User: The flagellar protein FliT from Halotalea alkalilenta has a single tryptophan in the stretch shown here, and it lies within the site a 93-residue minibinder is docked against. These are the two chains.
Target: MPPDSRQLVSLDLNERYRSLLARTDVMLGLAREQCWDELIDEGVGYLIQLEAVMEADIAIEEAFAVRLERRELVAKIIANDAEIRNYLRLRREELRGLMRHTDASKRAGIAYQRFQE
Starting binder: MFLPFFFFFLRAEEIEEKKKKKSDDEESEKLVVRLLKLLHDTVRELIRYMKGSADDGDPNSEETEKLFKELQKRIREIDDLIREAQRYRRRRR

Predicted starting complex, target first:
Amino acid sequence: MPPDSRQLVSLDLNERYRSLLARTDVMLGLAREQCWDELIDEGVGYLIQLEAVMEADIAIEEAFAVRLERRELVAKIIANDAEIRNYLRLRREELRGLMRHTDASKRAGIAYQRFQE
Amino acid sequence: MFLPFFFFFLRAEEIEEKKKKKSDDEESEKLVVRLLKLLHDTVRELIRYMKGSADDGDPNSEETEKLFKELQKRIREIDDLIREAQRYRRRRR
Repeated sequence: MPPDSRQLVSLDLNERYRSLLARTDVMLGLAREQCWDELIDEGVGYLIQLEAVMEADIAIEEAFAVRLERRELVAKIIANDAEIRNYLRLRREELRGLMRHTDASKRAGIAYQRFQE
Repeated sequence: MFLPFFFFFLRAEEIEEKKKKKSDDEESEKLVVRLLKLLHDTVRELIRYMKGSADDGDPNSEETEKLFKELQKRIREIDDLIREAQRYRRRRR
């Protein structure tokens, strides 16, 4: 690959990482609005796109400034990911609480039946 | 105390509805847990990749190849998550 073509591919790759960052912003919005099914769908799409971008990234020689910009974009992606994971942990605990509540109501119903006998 | 049989029938219907809702919540929780794990592992590998790329400047190093192979393994895990999500949606419809 000619050196000028590698610089264009490297700049295009940064744009793809910017697109990934934008997807994590969408995911954060979905998590904040508690749109969990949409968040799962968007998360799957994000993971597929991320894998494709990293495959394209593997063999690029690039200028230091372009590499530094990419590191900054990735850092922001990682920060958004961490916040998204916190929302997902809270959602998991909510679901586990709902399941415990259903179990407690079942046990209370059984105990109530036995008192009437 | 009046309507004791009606009370028992209402509780039985309520239990059946909560049992189905609990099953849906269990599947949703599995998908959330799976997504959490995949996001965590993928970002960890991305951090390692970017650190290796920045430190030694060799994008074709053994570390880069190893990270790429780990990412390929994650592709199969993503496929599993997609199938689980599709199965979950069919049950909800």
What surrounds that tryptophan?

Model: W36 is followed directly by an acid, D37, with D41 close by in sequence. Greasy residues such as I40 and L47 lie near them, and elsewhere the site offers a run of arginines, R85, R91 and R92, interspersed with L88 and L95. So it mixes grease with both charges. Every structure and every binding outcome we discuss is a computer prediction; none has been measured in a laboratory.

User: Then trial 1. Suppose R11Y/E29R/L46K were present, all on the binder's first helix. Would this binder become a poorer binder of the target?

Model: Yes, a poorer one, by prediction, so the start remains the running best. Neither version docks in a way the model trusts, so no contacts can be compared. One plausible factor is charge: R29 would add a positive group to a binder facing an arginine-rich surface.

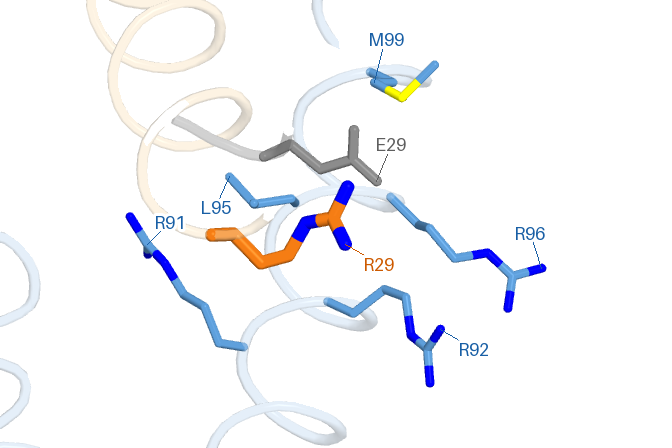
Close-up of E29R, with the old side chain in gray, the new one in orange and the target's R91, R92, L95, R96 and M99 in blue. Dashes in these pictures mark polar contacts in a single prediction; some don't hold up in repeat predictions, and the text doesn't count them.

User: Trial 2 returns to position 29 and adds a change further along the same helix. Is the E29F/S53I variant worse at binding the target than the running best?

Model: No, it is predicted to be better, and both swaps carry forward. F29 now lies against the target's R92, L95, R96 and M99, while I53 has no lasting contact. An aromatic ring can suit both leucine and the flat face of arginine, which may help, though the two swaps weren't separated.

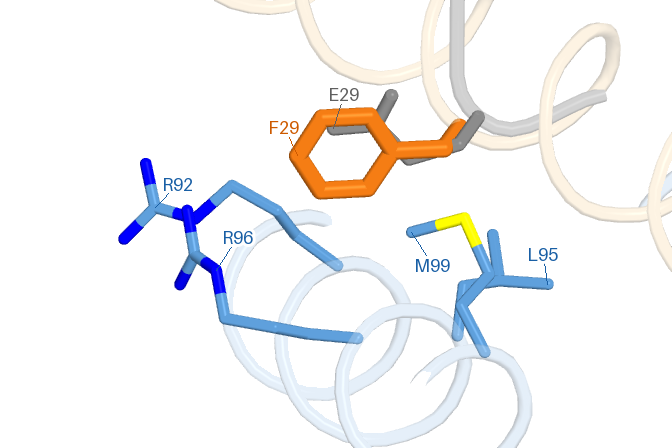
Close-up of E29F, with the target's R92, L95, R96 and M99.

User: Trial 3 has three swaps on the first helix. Weaker or stronger: the binder with F8G/S28Q/A54D?

Model: Stronger, the model predicts, and all three are kept. Q28 trades S28's contact with the target's L95 for packing against W36 and a hydrogen bond to D37. D54 forms salt bridges with the target's R67 and R71, whereas A54 had no steady contact; G8, like F8, has none. The docking also shifts, bringing binder D25 into a salt bridge with R91. Opposite charges meeting may contribute, but credit can't be divided among the three.

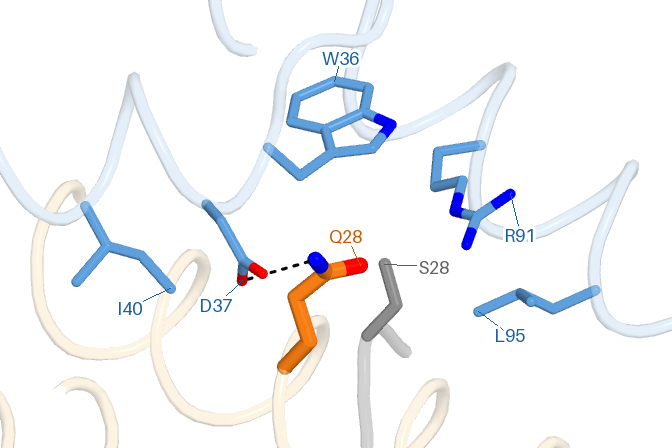
Close-up of S28Q, with the target's W36, D37, I40, R91 and L95.

User: In trial 4, does F7H/G8V/L35F leave the binding affinity of the binder intact?

Model: No, predicted affinity drops, and the swaps are discarded. Oddly, F35 touches more than L35 did: the target's M27, Y46 and L47 as well as G43. Positions 7 and 8 have no steady contact before or after. The contacts don't explain the loss; they only show that a larger side chain with more neighbors isn't automatically an improvement.

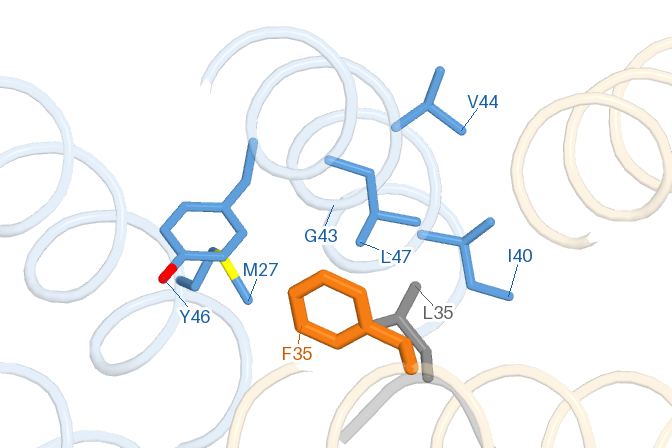
Close-up of L35F, with the target's M27, I40, G43, V44, Y46 and L47.

User: Trial 5 pairs a first-helix swap with one at the binder's last residue. Would K18I/R93H leave the binder binding the target any differently from the running best?

Model: No, essentially no differently, as predicted, and the running best stands. K18 and I18 both lack a steady target contact, and R93 had only a marginal one with the target's D41, which H93 loses. With so little at stake at either position, a flat result is unsurprising.

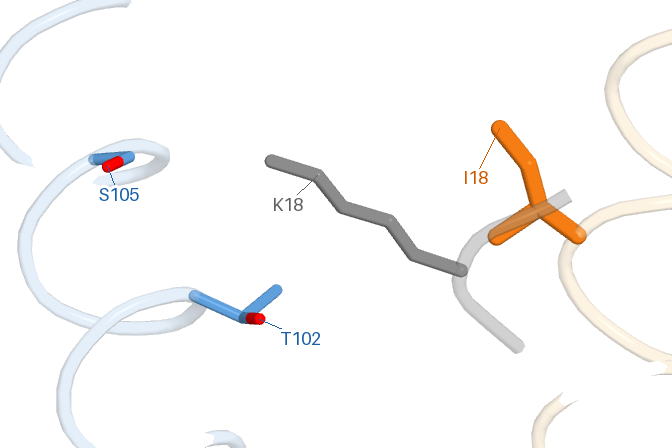
Close-up of K18I, with the target's T102 and S105.

User: Trial 6 moves to the second helix. I would like to ask, if you don't mind, whether I78N is bad news for the binding of the binder.

Model: No, it's good news, at least in the prediction, and N78 joins the running best. Yet I78 packed against the target's L47 and N78 touches nothing steadily. Binder L81 also loses L47, and V33 loses L88. Nothing in the contacts accounts for the gain, so it is best left unexplained.

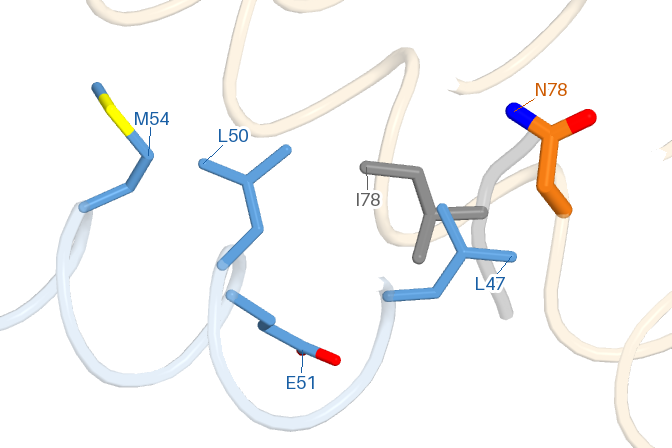
Close-up of I78N, with the target's L47, L50, E51 and M54.

User: Trial 7 is near the end of that helix. Suppose R89H were present. Would this binder become a poorer binder of the target?

Model: Yes, a poorer one, according to the model, so R89 stays. The arginine side chain hydrogen-bonds to the backbone of the target's D37, forms salt bridges with D37 and D41, and packs on both and on I40. H89 keeps the hydrogen bond and the packing but loses the salt bridges. The likely reason is weaker charge pairing, since histidine is often neutral.

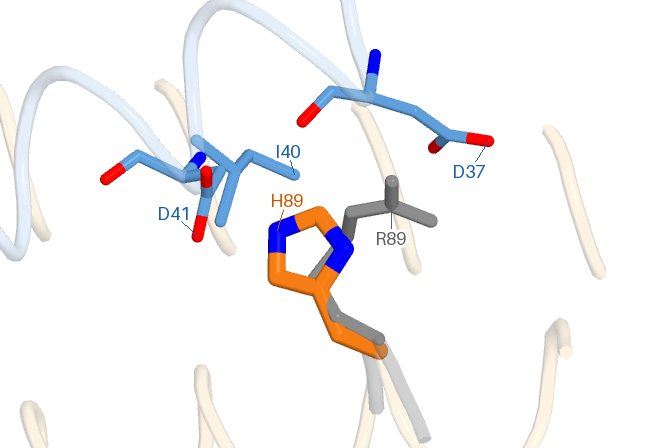
Close-up of R89H, with the target's D37, I40 and D41.

User: For trial 8, back at the tail: is the R93K variant worse at binding the target than the running best?

Model: No, it is predicted to be equivalent, and R93 is retained. In the running best, R93 forms a salt bridge with the target's D41; K93 has no steady contact. Losing that bridge costs nothing noticeable, perhaps because R89 already engages the same acid.

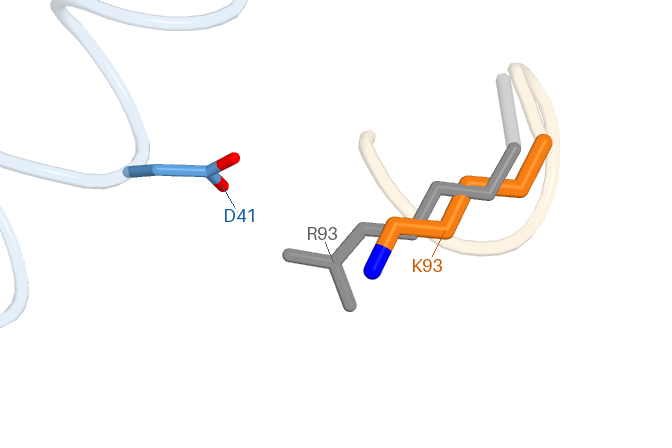
Close-up of R93K, with the target's D41.

User: Trial 9 sits mid-way along the first helix. Weaker or stronger: the binder with H40F?

Model: Neither, by prediction, and H40 stays. H40 hydrogen-bonds to the target's R85 and packs on it. F40 gives that up and packs on D81 and I84 instead. A polar contact seems to have been exchanged for packing of similar worth.

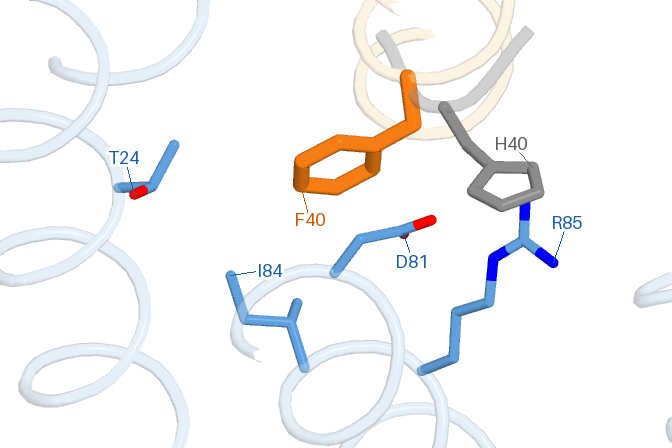
Close-up of H40F, with the target's T24, D81, I84 and R85.

User: Trial 10 combines a loop swap with another look at position 89. Does N60Y/R89K leave the binding affinity of the binder intact?

Model: No, predicted affinity drops, and by a large margin; neither swap is kept. K89 holds its salt bridge with the target's D41 but loses every contact with D37, along with the packing on I40. Y60 grazes A59 just as N60 did. Lysine keeps the charge but has fewer hydrogen-bonding groups than arginine, which may be why it can't serve both acids. Still, the swaps came as a pair.

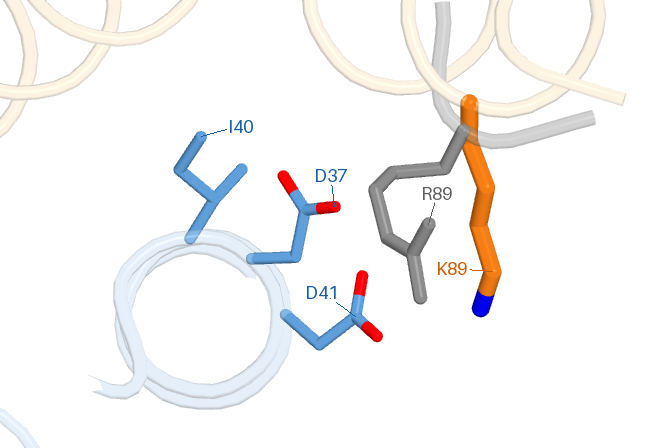
Close-up of R89K, with the target's D37, I40 and D41.

User: Trial 11 changes position 29 alone. Would F29L leave the binder binding the target any differently from the running best?

Model: Yes, more weakly, the model expects, so F29 remains. L29 still packs on the target's R91, R92 and L95 but no longer on L88, although binder V33 picks up L88 and R92. Being greasy isn't quite enough here; the larger aromatic ring probably covers this patch better.

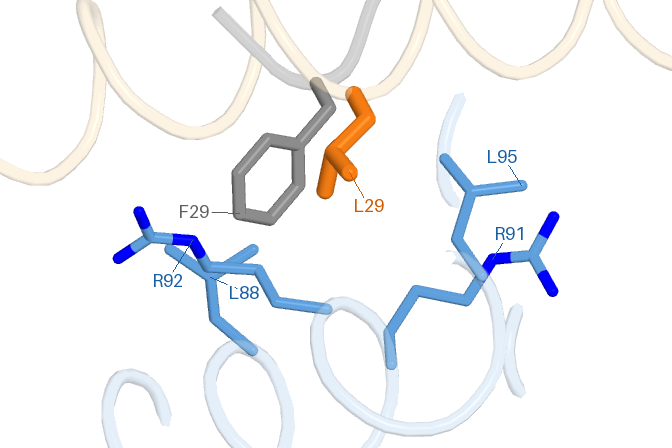
Close-up of F29L, with the target's L88, R91, R92 and L95.

User: I would like to ask, if you don't mind, whether F29K/L38A, trial 12, is bad news for the binding of the binder.

Model: Yes, it's bad news, and the predicted loss is large; the running best is unchanged. The model no longer finds a docking it trusts, so the new contacts can't be read. Before, F29 packed on the target's L88, R91, R92 and L95, and L38 on L47. A lysine among arginines invites repulsion, a likely factor, but this trial alone can't separate it from L38A.

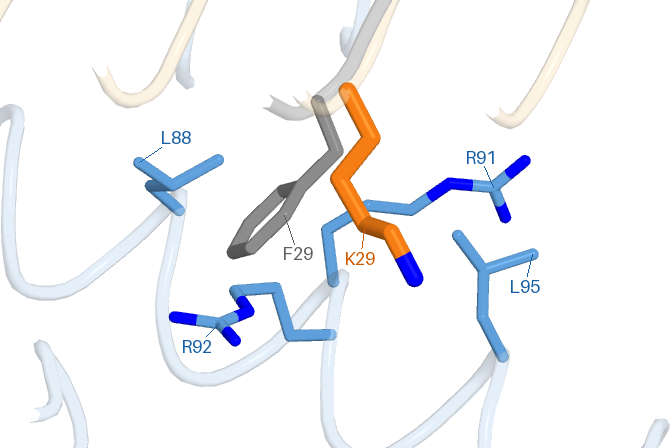
Close-up of F29K, with the target's L88, R91, R92 and L95.

User: Trial 13 has three first-helix swaps. Suppose L36I/L39M/G52I were present. Would this binder become a poorer binder of the target?

Model: No, a better one, by prediction, and all three carry forward. I36 keeps the target's I84 and L88 and adds R85. M39 keeps Y46 and L47 and adds M27. I52, like G52, has no steady contact. The extra greasy packing may help, though no single swap can claim the gain.

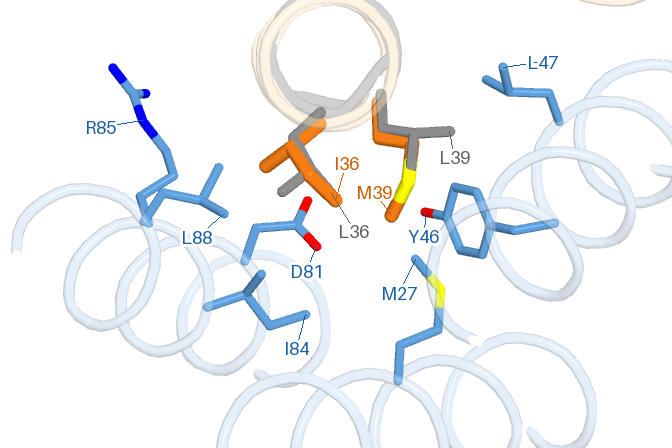
Close-up of L39M and L36I, with the target's M27, Y46, L47, D81, I84, R85 and L88.

User: On to trial 14, also on the first helix. Is the D25Y/L31D/V43I variant worse at binding the target than the running best?

Model: Yes, it is worse, and far worse in the prediction; all three are dropped. Y25 packs on the target's L95, L98 and M99 but gives up D25's salt bridge with R91. D31 only grazes I40, where L31 packed firmly. I43 swaps a contact with I77 for one with D81. The docking shifts too, and F29 loses L88 and R91. An acid set against greasy I40 is a plausible culprit, but not an isolated one.

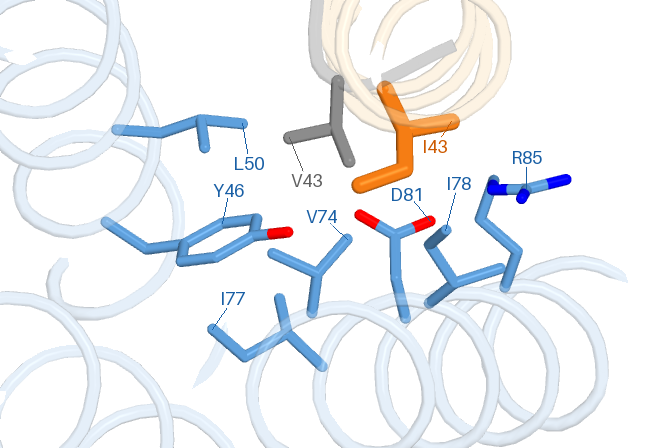
Close-up of V43I, with the target's Y46, L50, V74, I77, I78, D81 and R85.

User: Trial 15: weaker or stronger, the binder with K19E?

Model: Neither, as far as the model can tell, so K19 stays. E19 gains a salt bridge with the target's K106, where K19 had no steady contact. The new bridge may simply be too peripheral to matter.

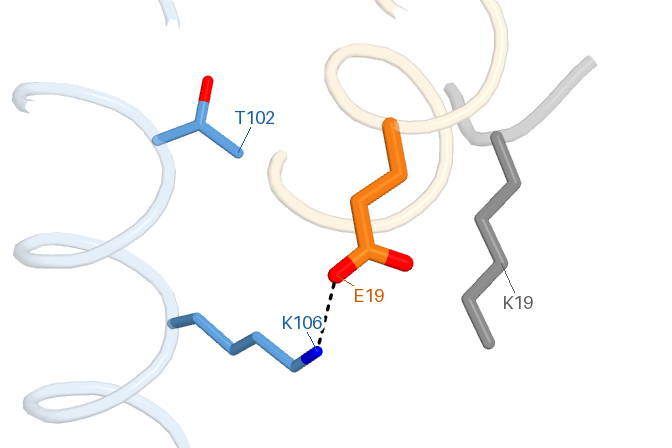
Close-up of K19E, with the target's T102 and K106.

User: In trial 16, does K22E/L38A leave the binding affinity of the binder intact?

Model: Yes, predicted affinity is intact, though neither swap is adopted. E22 still packs on the target's M99, and A38 still reaches L47. This also informs trial 12: since L38A is tolerated here, F29K was probably the costlier half of that pair.

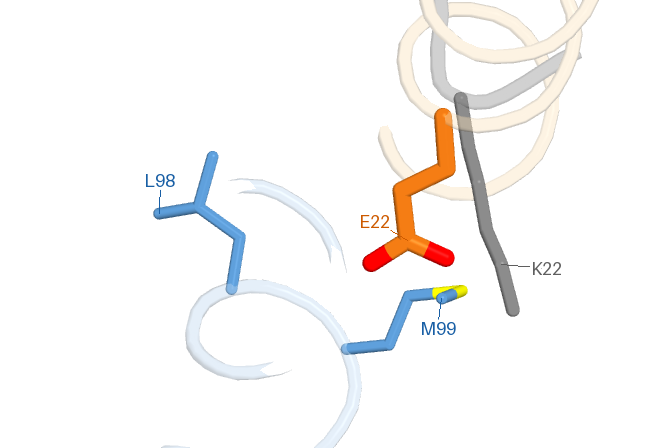
Close-up of K22E, with the target's L98 and M99.

User: For trial 17, would K19E/K22G/H40A leave the binder binding the target any differently from the running best?

Model: No, essentially no differently, by prediction, and the running best holds. E19 again bridges to the target's K106, G22 loses M99, and A40 gives up the hydrogen bond to R85 for a glancing touch. These positions look forgiving, although a gain at one could mask a loss at another.

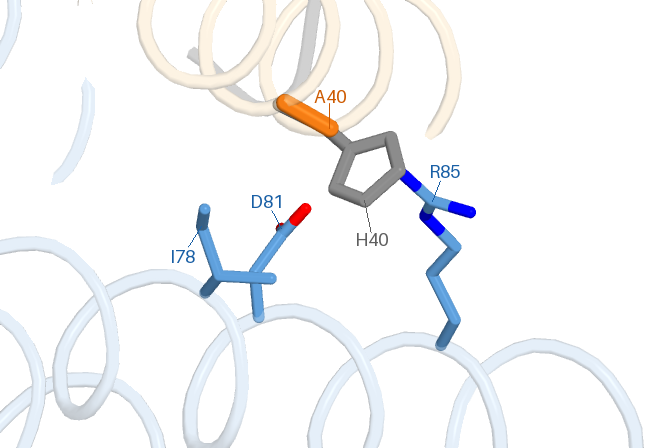
Close-up of H40A, with the target's I78, D81 and R85.

User: I would like to ask, if you don't mind, whether L46I, trial 18, is bad news for the binding of the binder.

Model: No, neither good nor bad, the model suggests, and L46 is kept. I46 still packs on the target's Y17 and adds M54, while binder I47 loses A75. One greasy side chain stands in for another of the same size.

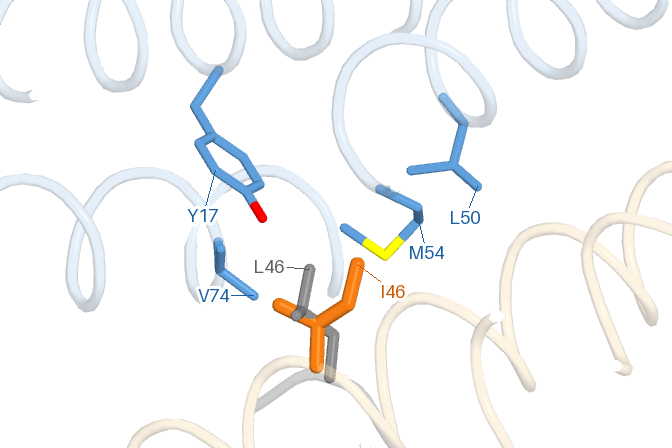
Close-up of L46I, with the target's Y17, L50, M54 and V74.

User: And trial 19: suppose L38I were present. Would this binder become a poorer binder of the target?

Model: No, about as good as before, in the prediction, and L38 stays. I38 has a looser hold on the target's L47 than L38 does, yet nothing is lost overall. That fits L38A, also tolerated: this contact seems to carry little weight.

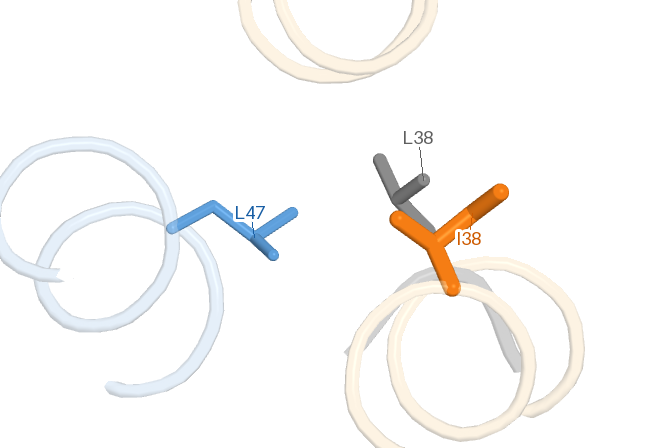
Close-up of L38I, with the target's L47.

User: So which design finishes on top?

Model: The one from trial 13, predicted to bind far better than the start. It carries F8G, S28Q, E29F, L36I, L39M, G52I, S53I, A54D and I78N.
Final binder: MFLPFFFGFLRAEEIEEKKKKKSDDEEQFKLVVRLIKLMHDTVRELIRYMKIIDDDGDPNSEETEKLFKELQKRIRENDDLIREAQRYRRRRR

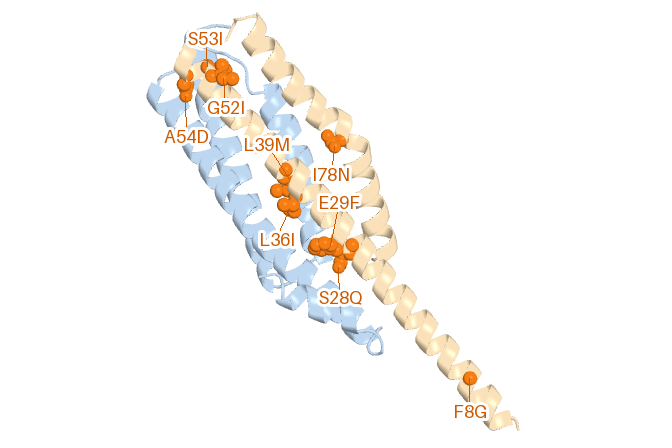
The whole final complex, with the target in pale blue, the binder in pale orange and the side chains that differ from the start as orange spheres.

User: What does this target want from a binder, then?

Model: The predictions favor an aromatic at 29, against the target's L88, R91, R92 and L95: leucine alone is weaker there, and the trials with lysine or arginine also fared worse. They favor arginine at 89, paired with D37 and D41; histidine alone is weaker, and lysine fell far behind alongside N60Y.

More tentatively, because the swaps came in groups, they favor glutamine at 28 beside W36 and D37, an acid at 54 facing R67 and R71, and greasy side chains at 36 and 39. Keeping L31 greasy against I40 and D25 acidic against R91 looks prudent, as does leaving L35 alone.

Positions 19, 22, 38, 40, 46 and 93 tolerate the changes tried, so they are poor places to look for large gains. What to avoid is positive charge at 29, the loss of arginine at 89 and, probably, an acid at 31. And don't judge by contacts alone: I78N lost some and was still predicted to be better.